# Fitting a minibinder to an XRE family regulator

The target is an XRE family transcriptional regulator from Hyphomicrobiales, possibly a single domain of it. Its site poses a mixed chemical problem: phenylalanines and aliphatic side chains lie among charged and polar groups, spread over helices and loops. A binder has to cover the oily surface while giving nearby polar groups either a partner or access to water.

Target sequence: MLHVTEEPIHPGCVLFDDFIADFGLTFDQVAADTGIERAALDGLQYGHGAITAEIALRLARYFSTTPEFWLNLQRTYDLALASKTATGIDQIRPVAAA

Starting 91-residue minibinder: SREELARRLLEAAEAVVRVLERRGYGDSALADFFRDFIEQFKRRGASEADLRGGAREFRVPLRQPGLFEAPEELREAEDRLDRVIEEILAQ

Predicted starting complex, target first:
Amino acid sequence: MLHVTEEPIHPGCVLFDDFIADFGLTFDQVAADTGIERAALDGLQYGHGAITAEIALRLARYFSTTPEFWLNLQRTYDLALASKTATGIDQIRPVAAA
Amino acid sequence: SREELARRLLEAAEAVVRVLERRGYGDSALADFFRDFIEQFKRRGASEADLRGGAREFRVPLRQPGLFEAPEELREAEDRLDRVIEEILAQ
Repeated sequence: MLHVTEEPIHPGCVLFDDFIADFGLTFDQVAADTGIERAALDGLQYGHGAITAEIALRLARYFSTTPEFWLNLQRTYDLALASKTATGIDQIRPVAAA
Repeated sequence: SREELARRLLEAAEAVVRVLERRGYGDSALADFFRDFIEQFKRRGASEADLRGGAREFRVPLRQPGLFEAPEELREAEDRLDRVIEEILAQ
């Protein structure tokens, strides 16, 4: 089974598990250093809220990533979640492509 | 050299994508992650920050649940990538 998970992983989990924890940082340090509101970081930690473009820019500068990295994580999560929860998608007929 | 490490990192990441494509997983979320990160990394220079940042980005998909069920060929490609990542981050 190739890299399939039962549940999409929220980009906040990546932020905290693969970055904040690896650097030994606290939420307060990250909020102070990036200017991201503590409430937004709290929401991301618990799988709520979204990485906005501004948050992506701030995290990219802070962690030396690209902003696209963070936005791509959010996009992948959003599509995976929607694919599990949306109904009627398969019933949409593509516009006549012939 | 940072330029050599950057080249090796990119090559190892591209090898993972090639395995995914050969195994019929070219449309997977994992392949999409790697292709996106590869294209972004190509636009960056080889500064120490860029190299370390890129290594951390490529490490994310390697740490995702489900890697333990990967076919041997994919696991070998991922292991080669992980070794380059570890070398970069150890500097």

All structures and outcomes here are computed predictions, plausible but untested by experiment. Each variant is compared with the working design, the best one so far.

## 1. Leucine 30 to glutamine and aspartate 36 to tyrosine

With these mutations in the binder's second helix, computed binding goes down sharply. Originally, Leu30 rests against target His3, while Asp36 hydrogen-bonds to target Asn72 and pairs with the charge of Arg75. The variant has no reliable bound arrangement, and neither mutation can be blamed separately.

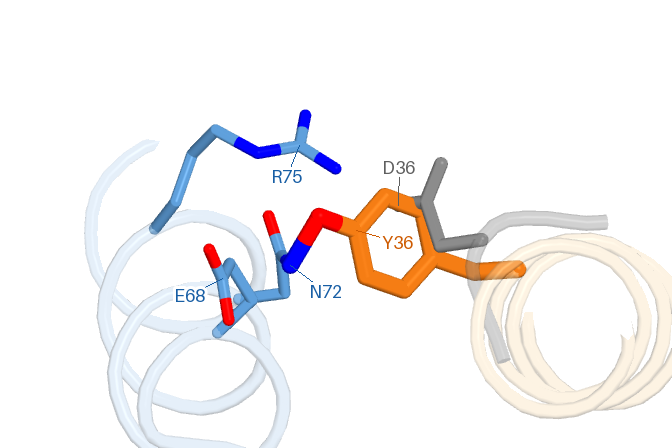
Aspartate 36 to tyrosine, with the old side chain gray, the new one orange, and target Glu68, Asn72 and Arg75 blue. The close-ups each come from a single predicted structure, whose polar contacts are dashed; the description keeps to bonds found in a majority of the models.

## 2. Phenylalanine 37 to methionine

The modelled interface improves greatly, and this variant becomes the working design. Both side chains reach from the second helix to target Phe69, but the binder shifts. Its Phe33 trades target Thr76 for Phe69 and Asn72, and its Gln64 gains a hydrogen bond to target Asp18. Flexible methionine may allow a fit that the rigid ring prevents.

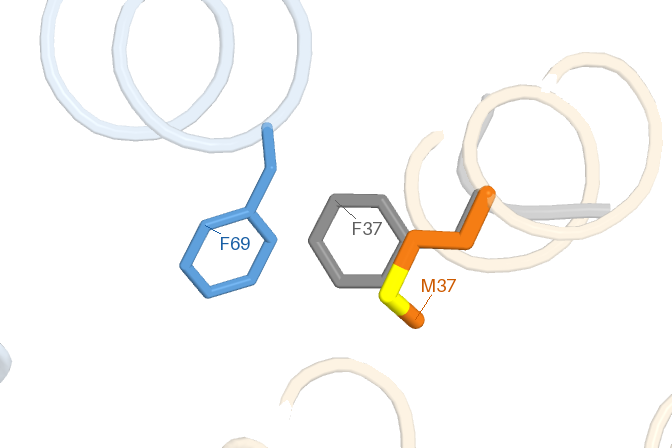
Phenylalanine 37 to methionine, beside target Phe69.

## 3. Arginine 2 to serine

This mutation is predicted to be harmless, but brings no gain and is not kept. Neither residue at this first-helix position maintains contact with the target.

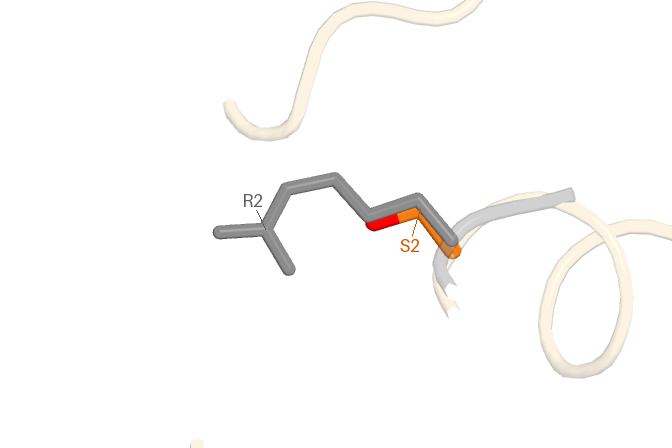
Arginine 2 to serine, with no target residue near enough to draw.

## 4. Glutamine 40 to serine and phenylalanine 68 to tyrosine

The pair comes out behind in the prediction. In the second helix, Gln40 lies against target Thr66 and Glu68, which the shorter serine hardly reaches. In a binder loop, Tyr68 gives up the phenylalanine's contact with target Thr76. The hydrogen bond to target Asp18 also disappears, and either mutation could be responsible.

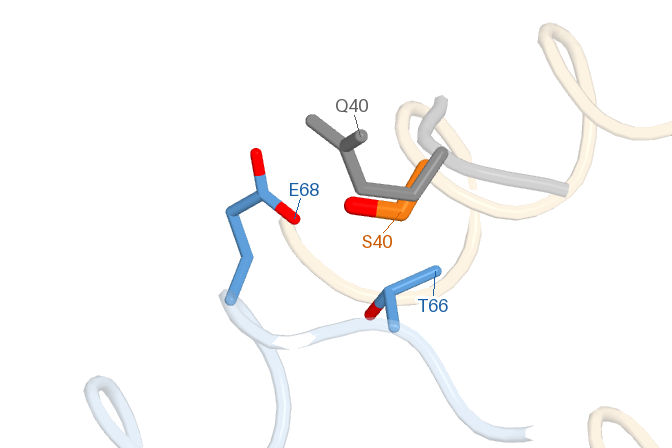
Glutamine 40 to serine, with target Thr66 and Glu68.

## 5. Arginine 56 to valine

The calculation strongly disfavors this third-helix mutation. Arg56 lies across target Phe19 and Phe23, whereas valine reaches only Phe19. Arginine's long chain and flat, charged tip both suit aromatic rings, and valine is probably too short to replace them.

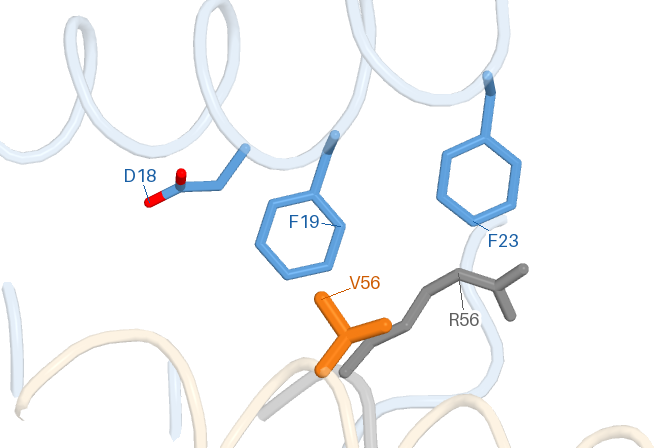
Arginine 56 to valine, near target Asp18, Phe19 and Phe23.

## 6. Glutamine 40 to arginine

Computed binding goes down. Arginine keeps the contacts with target Thr66 and Glu68 and adds a hydrogen bond to Thr66. Elsewhere, however, binder Gln64 loses its bond to target Asp18, and binder Glu69 leaves target His3. These losses may outweigh the local gain.

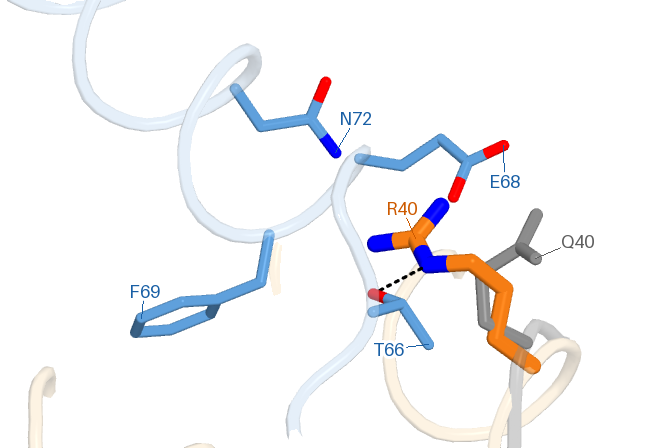
Glutamine 40 to arginine, among target Thr66, Glu68, Phe69 and Asn72.

## 7. Arginine 56 to tyrosine

The modelled interface deteriorates. Tyrosine still touches target Phe19 and Phe23, but the binder moves, and its Phe33 and Asp36 lose their interactions with target Asn72. Reaching both rings is apparently insufficient, so arginine's flexibility or charge may matter too.

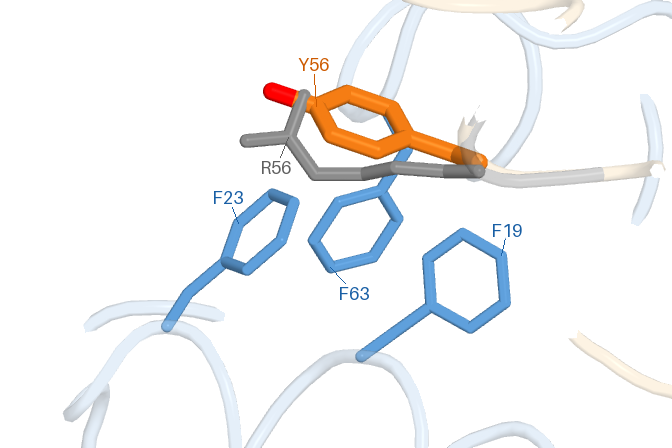
Arginine 56 to tyrosine, with target Phe19, Phe23 and Phe63.

## 8. Glutamate 57 to tyrosine

This variant falls far behind in the prediction. From the third helix, Glu57 fits against target Thr65 and Phe69 and hydrogen-bonds to the backbone of Thr66. With tyrosine, the binder cannot be placed with confidence. A bulky ring probably cannot reproduce the carboxylate's close approach to the backbone.

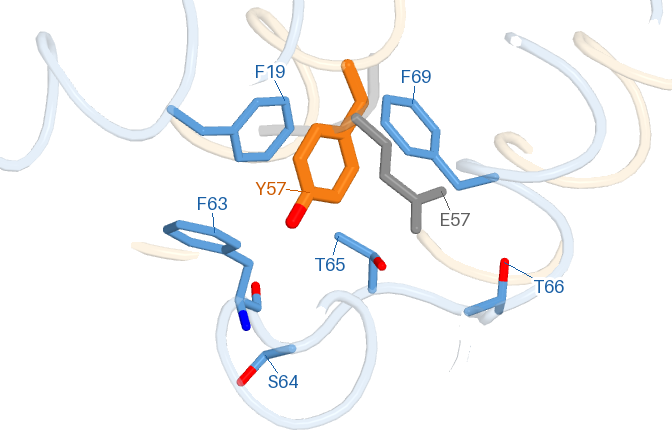
Glutamate 57 to tyrosine, with target Phe19, Thr65, Thr66 and Phe69 among the residues drawn.

## 9. Leucine 67 to phenylalanine

Computed binding stays about level, so leucine remains. In this binder loop, leucine touches target Ile9, while phenylalanine also reaches Val14, Leu73 and Thr76. The contacts do not explain why the wider coverage earns nothing.

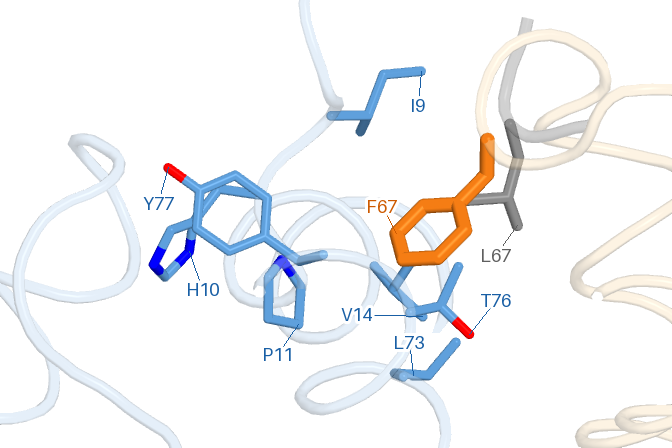
Leucine 67 to phenylalanine, amid target residues including Ile9, Val14, Leu73 and Thr76.

## 10. Alanine 49 to isoleucine

The mutation is predicted to be very harmful. Ala49, in the third helix, only grazes target Ser64, and isoleucine finds no lasting contact. The binder shifts, gaining a hydrogen bond to target Thr66 but losing those to Asn72, Asp18 and the Ser64 backbone. The branched side chain may disturb how the helix sits.

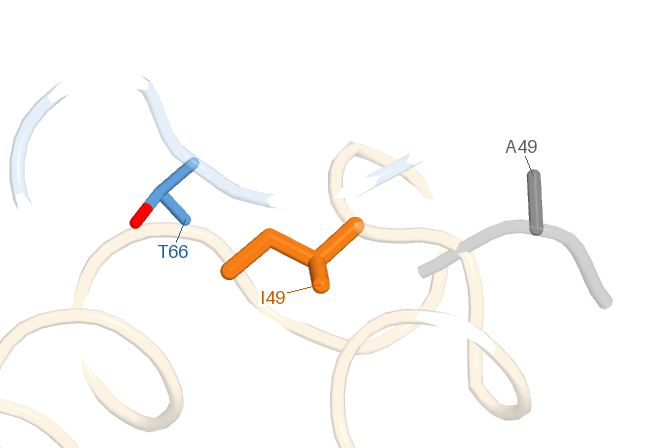
Alanine 49 to isoleucine near target Thr66, with the old binder laid onto the new pose.

## 11. Arginine 56 to alanine and glutamate 57 to tryptophan

Together, these mutations are heavily disfavored by the calculation. No dependable complex emerges. Alanine presumably cannot span target Phe19 and Phe23, and tryptophan lacks the carboxylate suited to the Thr66 backbone. This agrees with earlier variants at both positions, although each mutation's share is unknown.

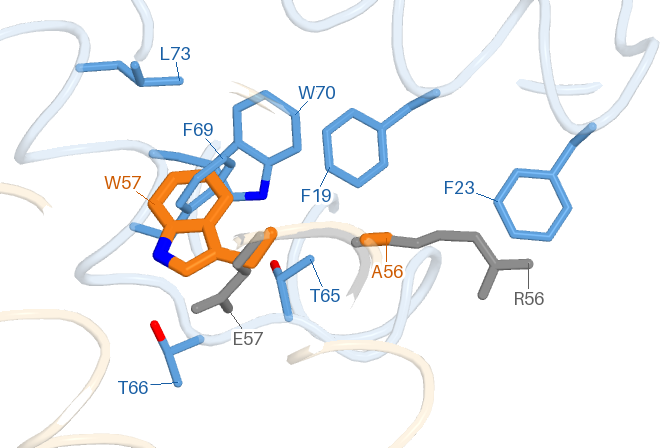
Arginine 56 to alanine and glutamate 57 to tryptophan, laid onto the earlier pose near target residues including Phe19, Phe23, Thr66 and Phe69.

## 12. Phenylalanine 33 to valine and phenylalanine 68 to tryptophan

Computed binding drops steeply. Binder Phe33 lies against target Phe69, Asn72 and Leu73, and valine holds none of them. In the shifted complex, binder residue 68 leaves target Thr76 and only brushes Met1, Leu2 and Val4. Lost packing at either position could account for the drop.

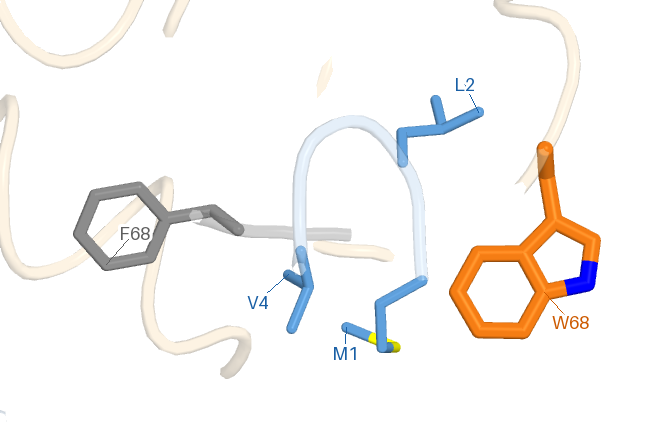
Phenylalanine 68 to tryptophan near target Met1, Leu2 and Val4, with the old binder laid onto the new pose.

## 13. Aspartate 36 to glutamate

This variant comes out ahead in the prediction, and Glu36 joins Met37 in the working design. Glutamate preserves the hydrogen bond to target Asn72 and the salt bridge with Arg75. Binder Glu57 gains a hydrogen bond to target Thr66, while some packing elsewhere is lost. The extra methylene may let the same polar contacts form with less strain.

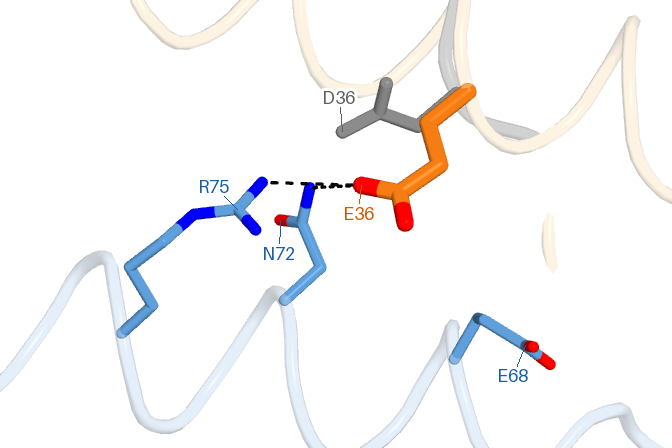
Aspartate 36 to glutamate, beside target Glu68, Asn72 and Arg75.

## 14. Glycine 54 to serine

The calculation disfavors this third-helix mutation. Both residues merely skim target Ser64, yet the binder moves, losing packing against target Thr66 and Ile9 and its hydrogen bond to Asp18. The local contacts offer no clear cause.

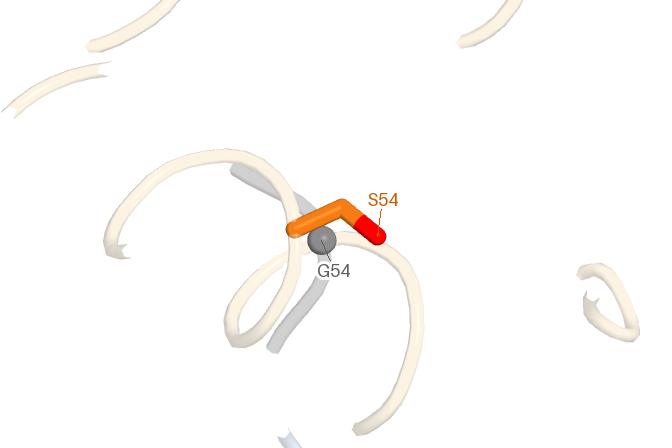
Glycine 54 to serine, with no target residue close enough to show.

## 15. Aspartate 32 to glutamate and glutamate 36 to proline

The modelled interface deteriorates severely. Binder residue 32 exchanges a faint contact with target Asn72 for one with Arg75, and proline forfeits Glu36's hydrogen bond and salt bridge to those residues. Proline also lacks a backbone amide hydrogen and may distort the second helix, though its effect is not isolated here.

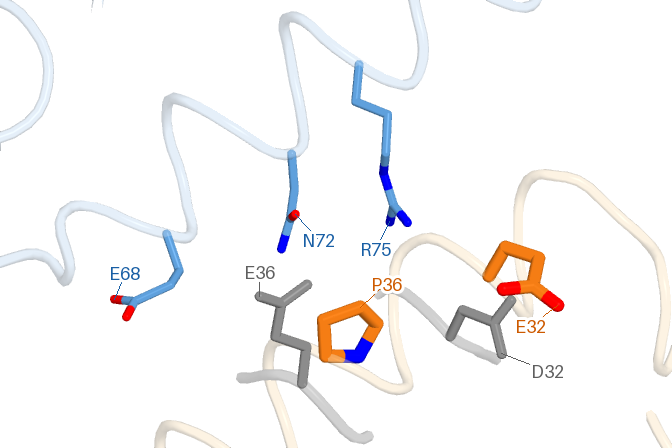
Aspartate 32 to glutamate and glutamate 36 to proline, with target Glu68, Asn72 and Arg75.

## 16. Serine 28 to tyrosine

Computed binding goes down by a wide margin. Ser28, in a binder loop, has no stable partner on the target, and tyrosine only grazes target Met1, Leu2 and His3. The binder shifts and loses hydrogen bonds to target Thr66 and Asp18, suggesting that the ring is accommodated at the expense of other contacts.

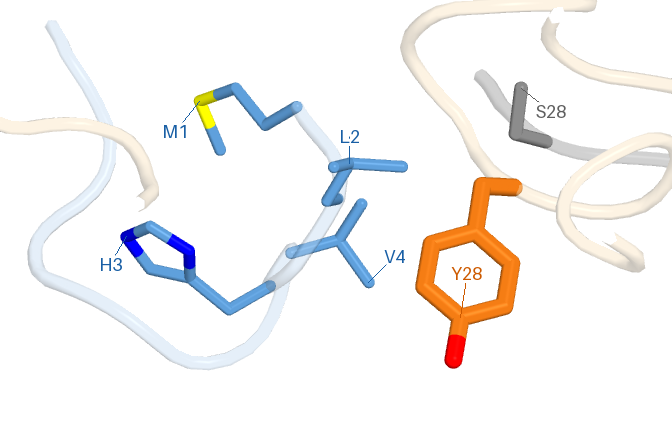
Serine 28 to tyrosine, near target Met1, Leu2, His3 and Val4.

## 17. Serine 28 to tyrosine and leucine 74 to alanine

The combination is predicted to be helpful and becomes the working design. Tyr28 now rests against target His3, binder Asp27 and Ala29 form backbone-to-backbone hydrogen bonds with that histidine, and binder Asp32 meets target Leu2. Salt bridges from binder Glu36 and Arg63 are lost.

Neither leucine nor alanine at position 74, in the fourth helix, holds a target contact, yet this mutation is the only difference from variant 16. The smaller residue may make room for the tyrosine-bearing loop to settle against the target. Its effect without Tyr28 is unknown.

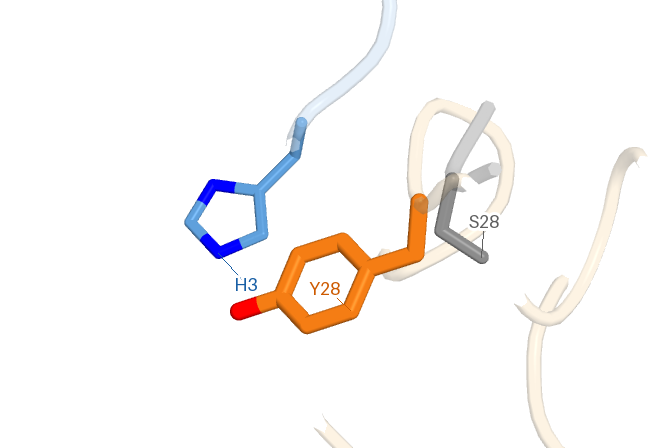
Serine 28 to tyrosine, beside target His3.

## What this target wants from a binder

The best design overall is variant 17, which carries Tyr28, Glu36, Met37 and Ala74. It comes out far ahead of the start in the prediction, with a confidently modelled interface.

Final sequence: SREELARRLLEAAEAVVRVLERRGYGDYALADFFREMIEQFKRRGASEADLRGGAREFRVPLRQPGLFEAPEEAREAEDRLDRVIEEILAQ

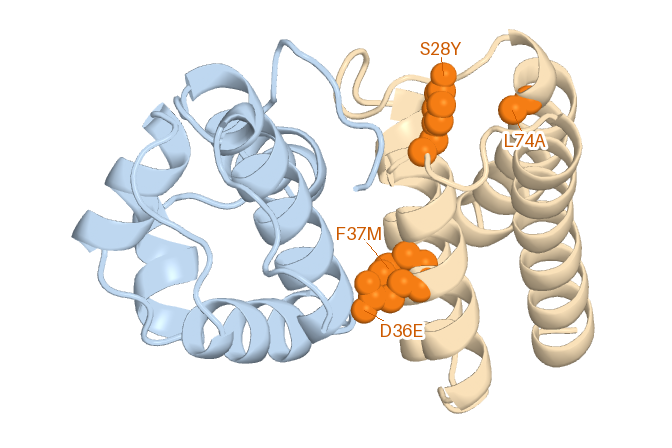
The final complex, with the target pale blue, the binder pale orange and the side chains that differ from the start as orange spheres.

The predictions favor a nonpolar cover for target Phe69, supplied by binder Phe33, Val60 and a flexible methionine at 37. Around it, they favor arginine at 56 across target Phe19 and Phe23, glutamate at 57 against the Thr66 backbone, glutamine at 40 beside Thr66 and Glu68, and glutamate at 36 for Asn72. At the target's amino terminus, they favor backbone pairing with His3 and tyrosine at binder position 28, provided alanine at 74 accompanies it.

The calculations argue against shortening residue 56, putting rings at 56 or 57, and enlarging Ala49 or Gly54. Paired mutations also cast doubt on valine at 33 and on proline or tyrosine at 36. Extra local contact does not by itself raise predicted binding, so each side chain is best judged by how the whole binder sits afterward.